# Mutations of an antibody Fv against a Bacillota HTH cro/C1-type domain-containing protein

Target, an HTH cro/C1-type domain-containing protein from Bacillota: MSYDRSRKMTLLCAAKVRSRICVCGKEQLEVAEWCLVSPRQVRNWIRKDTNISVSNLFNLADFLNCHPEDLVISHPMPKERE

Starting Fv, numbered sequentially along each chain: VH: QVQLVQSGAEVKKPGSSVKVSCKASGGTFSRAFISWVRQAPGQGLEWMGWIYPGLDKTNYAQKFQGRVIITADESSNTAYMELNSLKSEDTAVYYCAKDGYFPSSSGSRGDYSALDIWGQGTMVTVSS VL: DIVLTQTPLSLPVSLGDQASISCRSSQSLLDSNGNTYLHWYLQKPGQSPKLLIYKVSNRASGVPDRFSGSGSGTDFTLKISRVEAEDLGVYFCSQDVLDPGYTFGAGTKLELK

Predicted structure:
Amino acid sequence: MSYDRSRKMTLLCAAKVRSRICVCGKEQLEVAEWCLVSPRQVRNWIRKDTNISVSNLFNLADFLNCHPEDLVISHPMPKERE
Amino acid sequence: QVQLVQSGAEVKKPGSSVKVSCKASGGTFSRAFISWVRQAPGQGLEWMGWIYPGLDKTNYAQKFQGRVIITADESSNTAYMELNSLKSEDTAVYYCAKDGYFPSSSGSRGDYSALDIWGQGTMVTVSS
Amino acid sequence: DIVLTQTPLSLPVSLGDQASISCRSSQSLLDSNGNTYLHWYLQKPGQSPKLLIYKVSNRASGVPDRFSGSGSGTDFTLKISRVEAEDLGVYFCSQDVLDPGYTFGAGTKLELK
Repeated sequence: MSYDRSRKMTLLCAAKVRSRICVCGKEQLEVAEWCLVSPRQVRNWIRKDTNISVSNLFNLADFLNCHPEDLVISHPMPKERE
Repeated sequence: QVQLVQSGAEVKKPGSSVKVSCKASGGTFSRAFISWVRQAPGQGLEWMGWIYPGLDKTNYAQKFQGRVIITADESSNTAYMELNSLKSEDTAVYYCAKDGYFPSSSGSRGDYSALDIWGQGTMVTVSS
Repeated sequence: DIVLTQTPLSLPVSLGDQASISCRSSQSLLDSNGNTYLHWYLQKPGQSPKLLIYKVSNRASGVPDRFSGSGSGTDFTLKISRVEAEDLGVYFCSQDVLDPGYTFGAGTKLELK
């Protein structure tokens, strides 16, 4: 119904990623190897909400047996963009 | 048991470059962070950067960004640190060091942290 | 950058004394993943630094149990229950909680009175 659209900033949600890693029983090293990123990048993903590439988001969701949408959070944009 | 063996001492003139090597023996370091840390005579420790050789991924301390290049050759288990535009204040011992991989004491997840294994150090002297 | 302030900078002791070294951080070293990224190293004269304690209180392999670490958030302490001659040297605290990597305290020299 809504024709009220607002711009959003969608980020990887650190809390959701931490929760899924814990539930799946994975090590940071295993996540890193699957996603082809360094283990410190995985540490950054679970530290705070950040941008993530589309490729990394889908690989991370696949490894954690969830949908990409399950790992993100949306915020209102600080500035309106077109 | 991994050991890190560094190249020998060097004497350089201001404005030149130095490239120090760090060879791992007794294991591989493709899945390890290799850091470079320097220590000027009588001074403390200063972290310069790390490389994760398996992905050729680097990160540098802001102070050294643009002057330091850290590389690795996985086939020879050797990391390199090149420091350009040398000045007399770059006179120091340069160490390579490897992060440890430590399981969480409370259980579920290990990560890489803390400089577990250190090379013997390489003295670089910059003098006119 | 996260600044680590060590006190004292020089700690004269007699052998057998208990020693205590402080490290204070400009911001919390507790990460949201539950780890606290504060480490201790010893550099004996003429040697490379060696890891003593990682993540506040965990002794590295081969480190005697007379060394213990404690603290949380921004305040940390390394204790030596009975100082031996082999413990003399410079102690550094270090952290790697945030990018780009490590920072170190200025060091505490443990030396004989």

Nothing was measured in the laboratory, and all structures and effects on binding are a model's predictions.

## 1. Light-chain Val97

Mutating light-chain valine 97 to arginine, in CDR-L3, left predicted binding essentially unchanged. The valine's backbone had hydrogen-bonded to target Arg47; the arginine kept this bond and added a backbone bond to target Arg43. Main-chain contacts need no particular side chain, which may explain the tolerance. The starting design remained the parent.

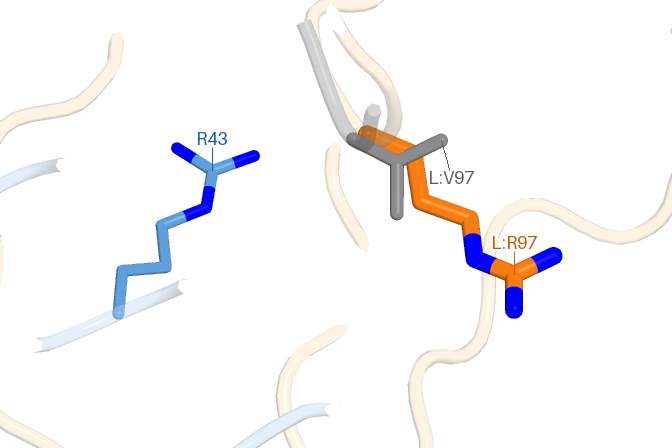
Light-chain valine 97 to arginine beside target Arg43, with the old side chain gray, the new one orange and target residues blue. Each close-up shows one of several predicted models, with close polar atoms joined by dashes; the text goes by what most predictions agree on, which may be fewer bonds.

## 2. Heavy-chain Tyr101

Heavy-chain tyrosine 101 to isoleucine, in CDR-H3, was predicted to be tolerated. The tyrosine had hydrogen-bonded to target Glu27 and rested against Leu29, whereas isoleucine made no persistent contact. A new backbone hydrogen bond between heavy-chain Tyr112 and target Arg43 may have offset the loss. The parent was kept.

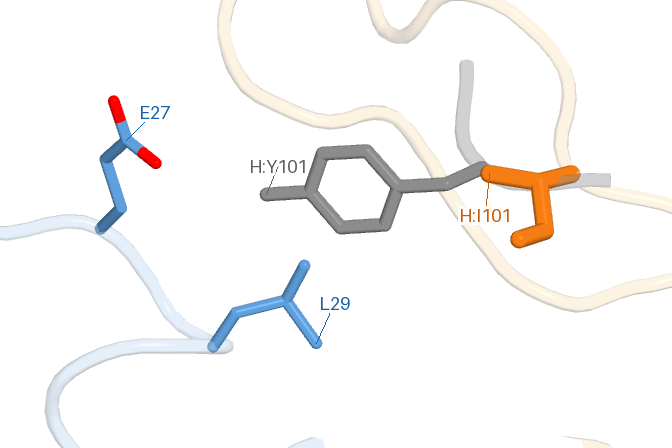
Heavy-chain tyrosine 101 to isoleucine, with target Glu27 and Leu29.

## 3. Heavy-chain Asp99

With heavy-chain aspartate 99 to arginine, in CDR-H3, predicted binding was far weaker. The aspartate had formed a salt bridge with target Arg40, and the variant could not be placed reliably on the target. Reversing the charge probably turned attraction into repulsion. The mutation was discarded.

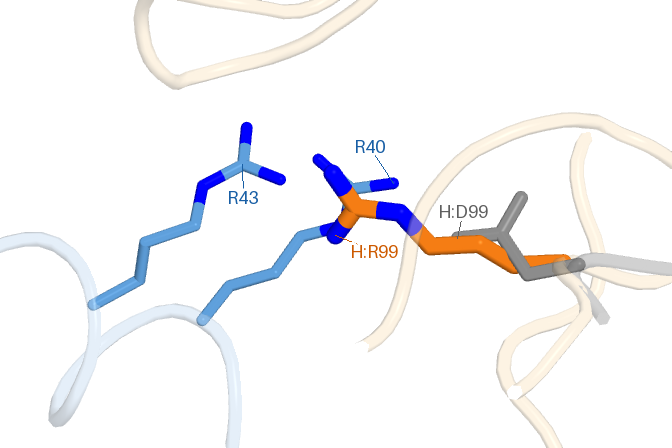
Heavy-chain aspartate 99 to arginine, overlaid on the parent's pose, with target Arg40 and Arg43.

## 4. Light-chain Asp96

Light-chain aspartate 96 to asparagine, in CDR-L3, was computed to be highly unfavorable. The aspartate had formed salt bridges with target Arg40 and Arg43, plus a backbone hydrogen bond to Arg43. The variant's binding mode was uncertain. Asparagine is similar in shape but neutral, so the lost charge was the likely cause. The parent stood.

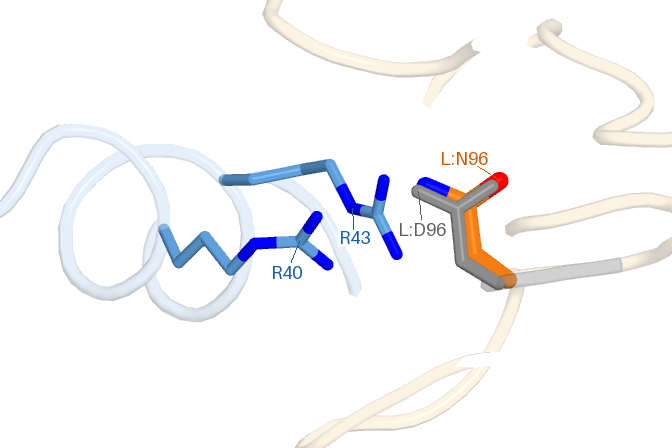
Light-chain aspartate 96 to asparagine, with target Arg40 and Arg43.

## 5. Heavy-chain Arg109

The modelled interface was about as good after mutating heavy-chain arginine 109 to histidine in CDR-H3. The arginine had only grazed target Ile21, Cys22, Lys26 and Glu27, and histidine was similarly loose against Ile21, Lys26 and Gln28. This position apparently contributed little, and the mutation was not carried forward.

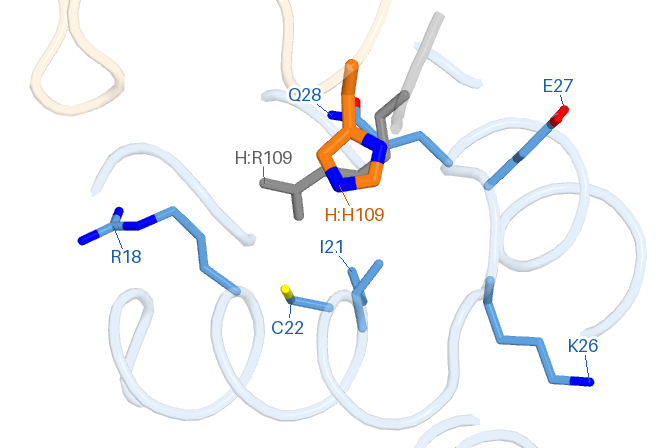
Heavy-chain arginine 109 to histidine, with target Ile21, Cys22, Lys26, Glu27 and Gln28.

## 6. Heavy-chain Tyr52

Heavy-chain tyrosine 52 to glutamate, in CDR-H2, gave a variant expected to be a much weaker binder. The ring had lain against target Ser38 and Pro39; without it, no dependable arrangement of the complex emerged. Proline offers a nonpolar surface that suits an aromatic face and probably could not compensate for burying a carboxylate. The parent was retained.

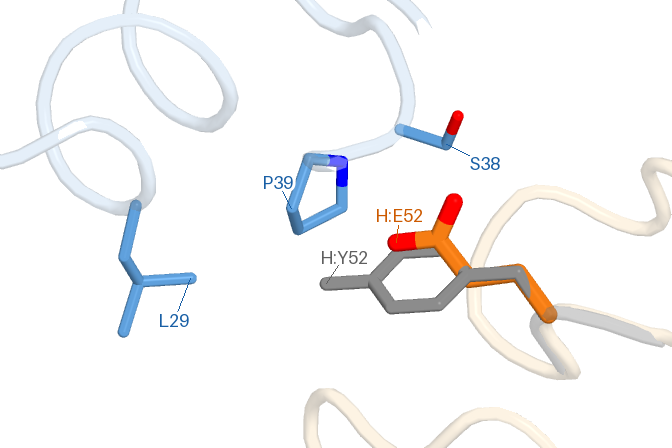
Heavy-chain tyrosine 52 to glutamate, overlaid on the parent's pose, with target Leu29, Ser38 and Pro39.

## 7. Light-chain Tyr37

Light-chain tyrosine 37 to leucine, in CDR-L1, was computed to be roughly neutral. Tyrosine had pressed against target Arg43, which leucine scarcely reached. Light-chain Asp31 lost its salt bridge to target Arg47, and light-chain Ser32 lost hydrogen bonds to target Arg18 and the Arg47 backbone. The backbone bond between heavy-chain Tyr112 and target Arg43 reappeared, but the contacts did not clearly explain the tolerance. The parent did not change.

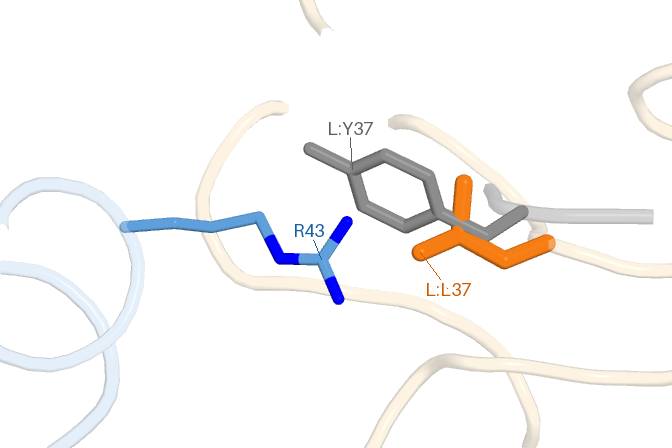
Light-chain tyrosine 37 to leucine, with target Arg43.

## 8. Light-chain Tyr102

The modelled interface deteriorated on mutating light-chain tyrosine 102 to phenylalanine in CDR-L3. Tyrosine had hydrogen-bonded to target Arg40, while phenylalanine merely lay against it. The residues differ only by a hydroxyl, suggesting that the arginine needed a polar partner here. The mutation was dropped.

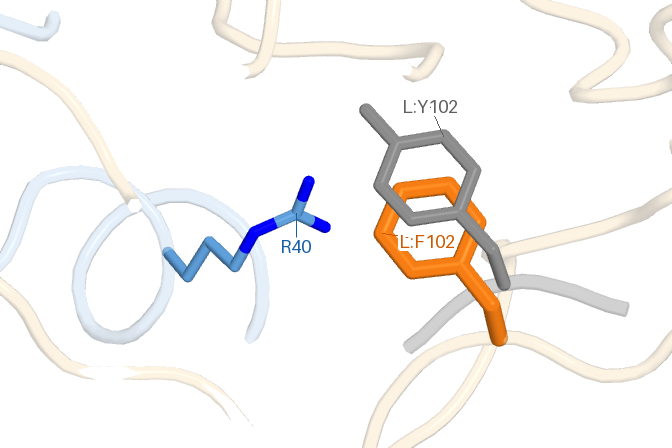
Light-chain tyrosine 102 to phenylalanine, with target Arg40.

## 9. Heavy-chain Asp111

Heavy-chain aspartate 111 to glutamate, in CDR-H3, was predicted to be advantageous. Both acids made only glancing contact with target Gln28 and Arg43. Heavy-chain Tyr112 gained its backbone bond to target Arg43, while light-chain Asp31 lost its salt bridge to target Arg47 and light-chain Ser32 its bond to the target Ile46 backbone. These contacts left the gain unexplained, since the Tyr112 bond had also appeared in neutral rounds. This variant became the parent.

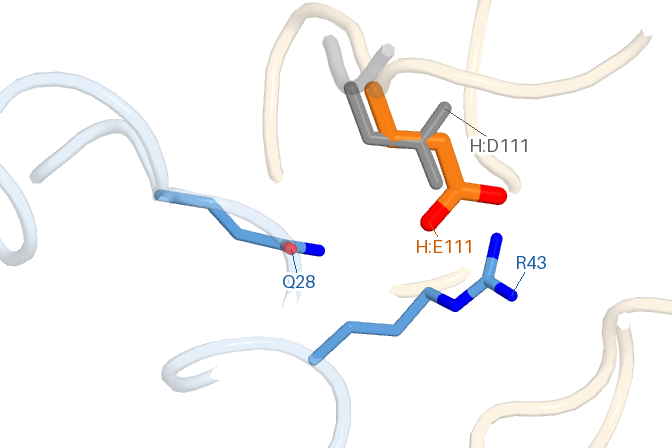
Heavy-chain aspartate 111 to glutamate, with target Gln28 and Arg43.

## 10. Heavy-chain Tyr52

Predicted binding was stronger with heavy-chain tyrosine 52 to phenylalanine. The ring stayed against target Pro39 but exchanged Ser38 for Leu29. Heavy-chain Trp50 and Lys57 took up contact with target Ser38, and heavy-chain Glu111 hydrogen-bonded to target Gln28. Heavy-chain Leu55 lost contact with target Val37, as did light-chain Leu98 with target Arg47. Together with round 6, this suggested a site suited to a nonpolar ring. The mutation joined Glu111 in the parent.

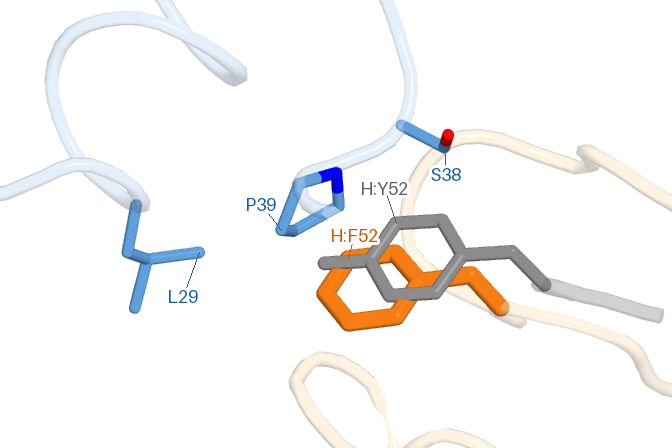
Heavy-chain tyrosine 52 to phenylalanine, with target Leu29, Ser38 and Pro39.

## 11. Light-chain Asp96

Light-chain aspartate 96 to glycine was predicted to be severely damaging. In the parent, the aspartate engaged target Arg40 and Arg43 through salt bridges and backbone hydrogen bonds, and also nestled against Arg40. The glycine variant had no trustworthy placement. As in round 4, removing the carboxylate was the probable cause. The aspartate was kept.

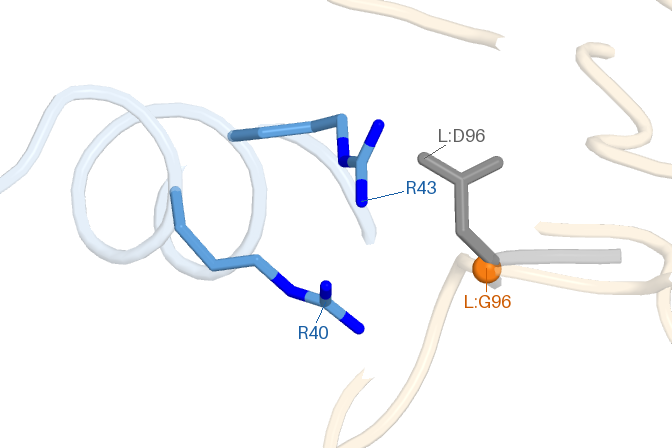
Light-chain aspartate 96 to glycine, with target Arg40 and Arg43.

## 12. Heavy-chain Phe33 and light-chain Tyr37

Heavy-chain phenylalanine 33 to aspartate (CDR-H1), combined with light-chain tyrosine 37 to phenylalanine, was computed to be unfavorable. Heavy-chain Phe33 had covered target Ser38, Pro39 and Arg40, whereas aspartate offered only a salt bridge to Arg40. Light-chain Phe37 kept contact with target Arg43 and added Arg47. Neighboring contacts shifted, with heavy-chain Phe52 moving from target Leu29 back to Ser38. The salt bridge may have been a poor trade for the ring's broad contact, but neither mutation was tested alone. Neither was kept.

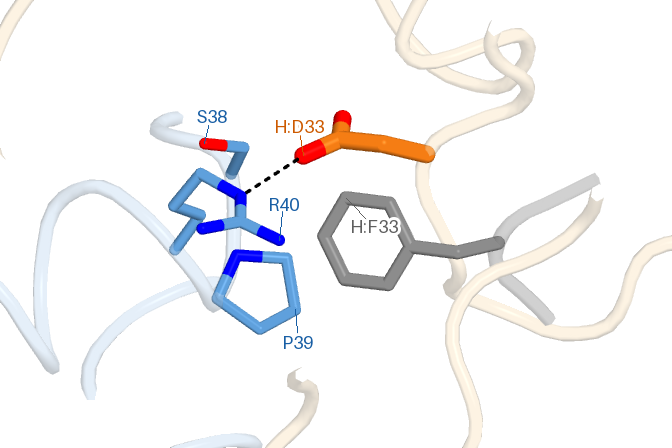
Heavy-chain phenylalanine 33 to aspartate, with target Ser38, Pro39 and Arg40.

## 13. Heavy-chain Tyr101

Mutating heavy-chain tyrosine 101 to asparagine made the design a weaker predicted binder. The hydrogen bond to target Glu27 disappeared without a lasting replacement, and light-chain Val97 lost contact with target Arg47. Isoleucine had forfeited the same bond harmlessly in round 2, so hydrophobic bulk may have mattered more, although the parents differed. The tyrosine stayed.

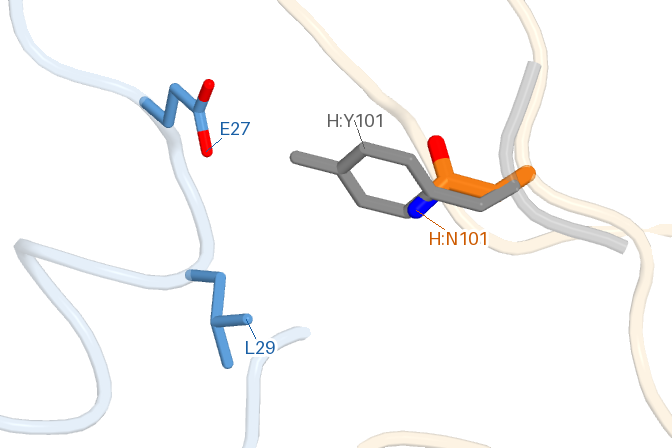
Heavy-chain tyrosine 101 to asparagine, with target Glu27 and Leu29.

## 14. Light-chain Ser32

Light-chain serine 32 to aspartate, in CDR-L1, made little difference to predicted binding. Serine had hydrogen-bonded to the backbone of target Arg47. Aspartate bonded to it through its own backbone and leaned against target Arg47 and Lys48, but approached the like-charged Asp49. Light-chain Val97 again lost contact with target Arg47. Gains and losses plausibly cancelled, and the parent was retained.

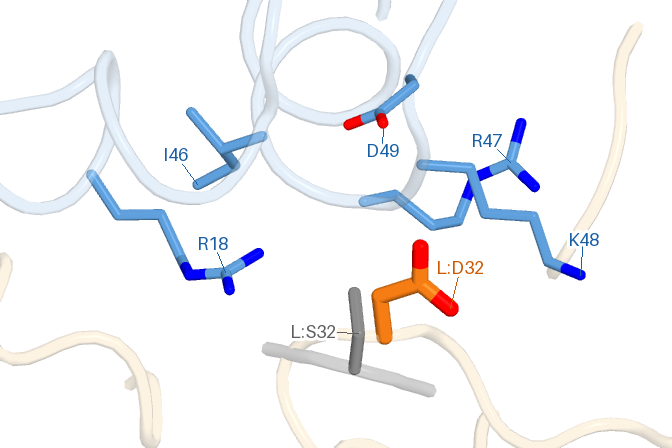
Light-chain serine 32 to aspartate, with target Arg18, Ile46, Arg47, Lys48 and Asp49.

## 15. Heavy-chain Gly110 and light-chain Asn33

The modelled interface improved with heavy-chain glycine 110 to threonine (CDR-H3) and light-chain asparagine 33 to tyrosine (CDR-L1). Glycine had only brushed target Glu27 and Gln28, whereas threonine made a backbone hydrogen bond to Glu27. Asparagine had contacted target Arg18, and the larger tyrosine spanned both Arg18 and Ile46. Heavy-chain Glu111 settled against target Arg43, while heavy-chain Tyr101 lost its bond to target Glu27. A steadier loop or added nonpolar contact could have helped, but the contributions were not separated. Both mutations were kept.

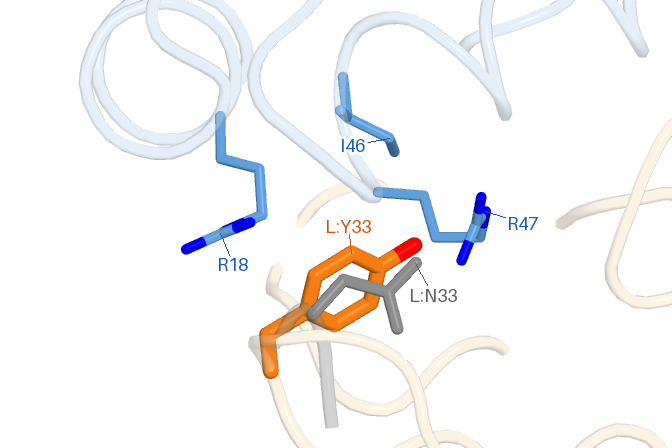
Light-chain asparagine 33 to tyrosine, with target Arg18, Ile46 and Arg47.

## The resulting design

The best design carried heavy-chain Phe52, Thr110 and Glu111 and light-chain Tyr33. Its interface was modelled with confidence, and it was expected to be a much stronger binder than the starting Fv.

Final sequence: VH: QVQLVQSGAEVKKPGSSVKVSCKASGGTFSRAFISWVRQAPGQGLEWMGWIFPGLDKTNYAQKFQGRVIITADESSNTAYMELNSLKSEDTAVYYCAKDGYFPSSSGSRTEYSALDIWGQGTMVTVSS VL: DIVLTQTPLSLPVSLGDQASISCRSSQSLLDSYGNTYLHWYLQKPGQSPKLLIYKVSNRASGVPDRFSGSGSGTDFTLKISRVEAEDLGVYFCSQDVLDPGYTFGAGTKLELK

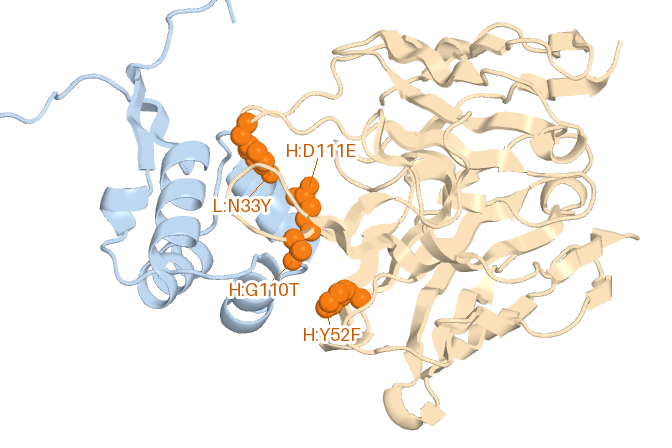
The whole final complex, with the target pale blue, the binder pale orange and side chains that differ from the start as orange spheres.

## What the predictions favored

The predictions favored acidic and hydrogen-bonding partners for the target's helical arginines. Light-chain Asp96 paired with target Arg40 and Arg43, while heavy-chain Asp99 and the light-chain Tyr102 hydroxyl also held Arg40. Beside this polar core, they favored aromatic cover over target Leu29, Ser38 and Pro39, supplied by heavy-chain Phe52 and probably Phe33.

At the edges, they preferred glutamate to aspartate at heavy-chain 111, near target Gln28 and Arg43, and favored heavy-chain Thr110 and light-chain Tyr33 as a pair. Heavy-chain 109 and light-chain 32, 37 and 97 each tolerated the single mutation tried.

The changes to avoid, by these predictions, were neutralizing light-chain Asp96, reversing the charge of heavy-chain Asp99, removing the light-chain Tyr102 hydroxyl, placing an acid at heavy-chain 52 and putting a small polar residue at heavy-chain 101.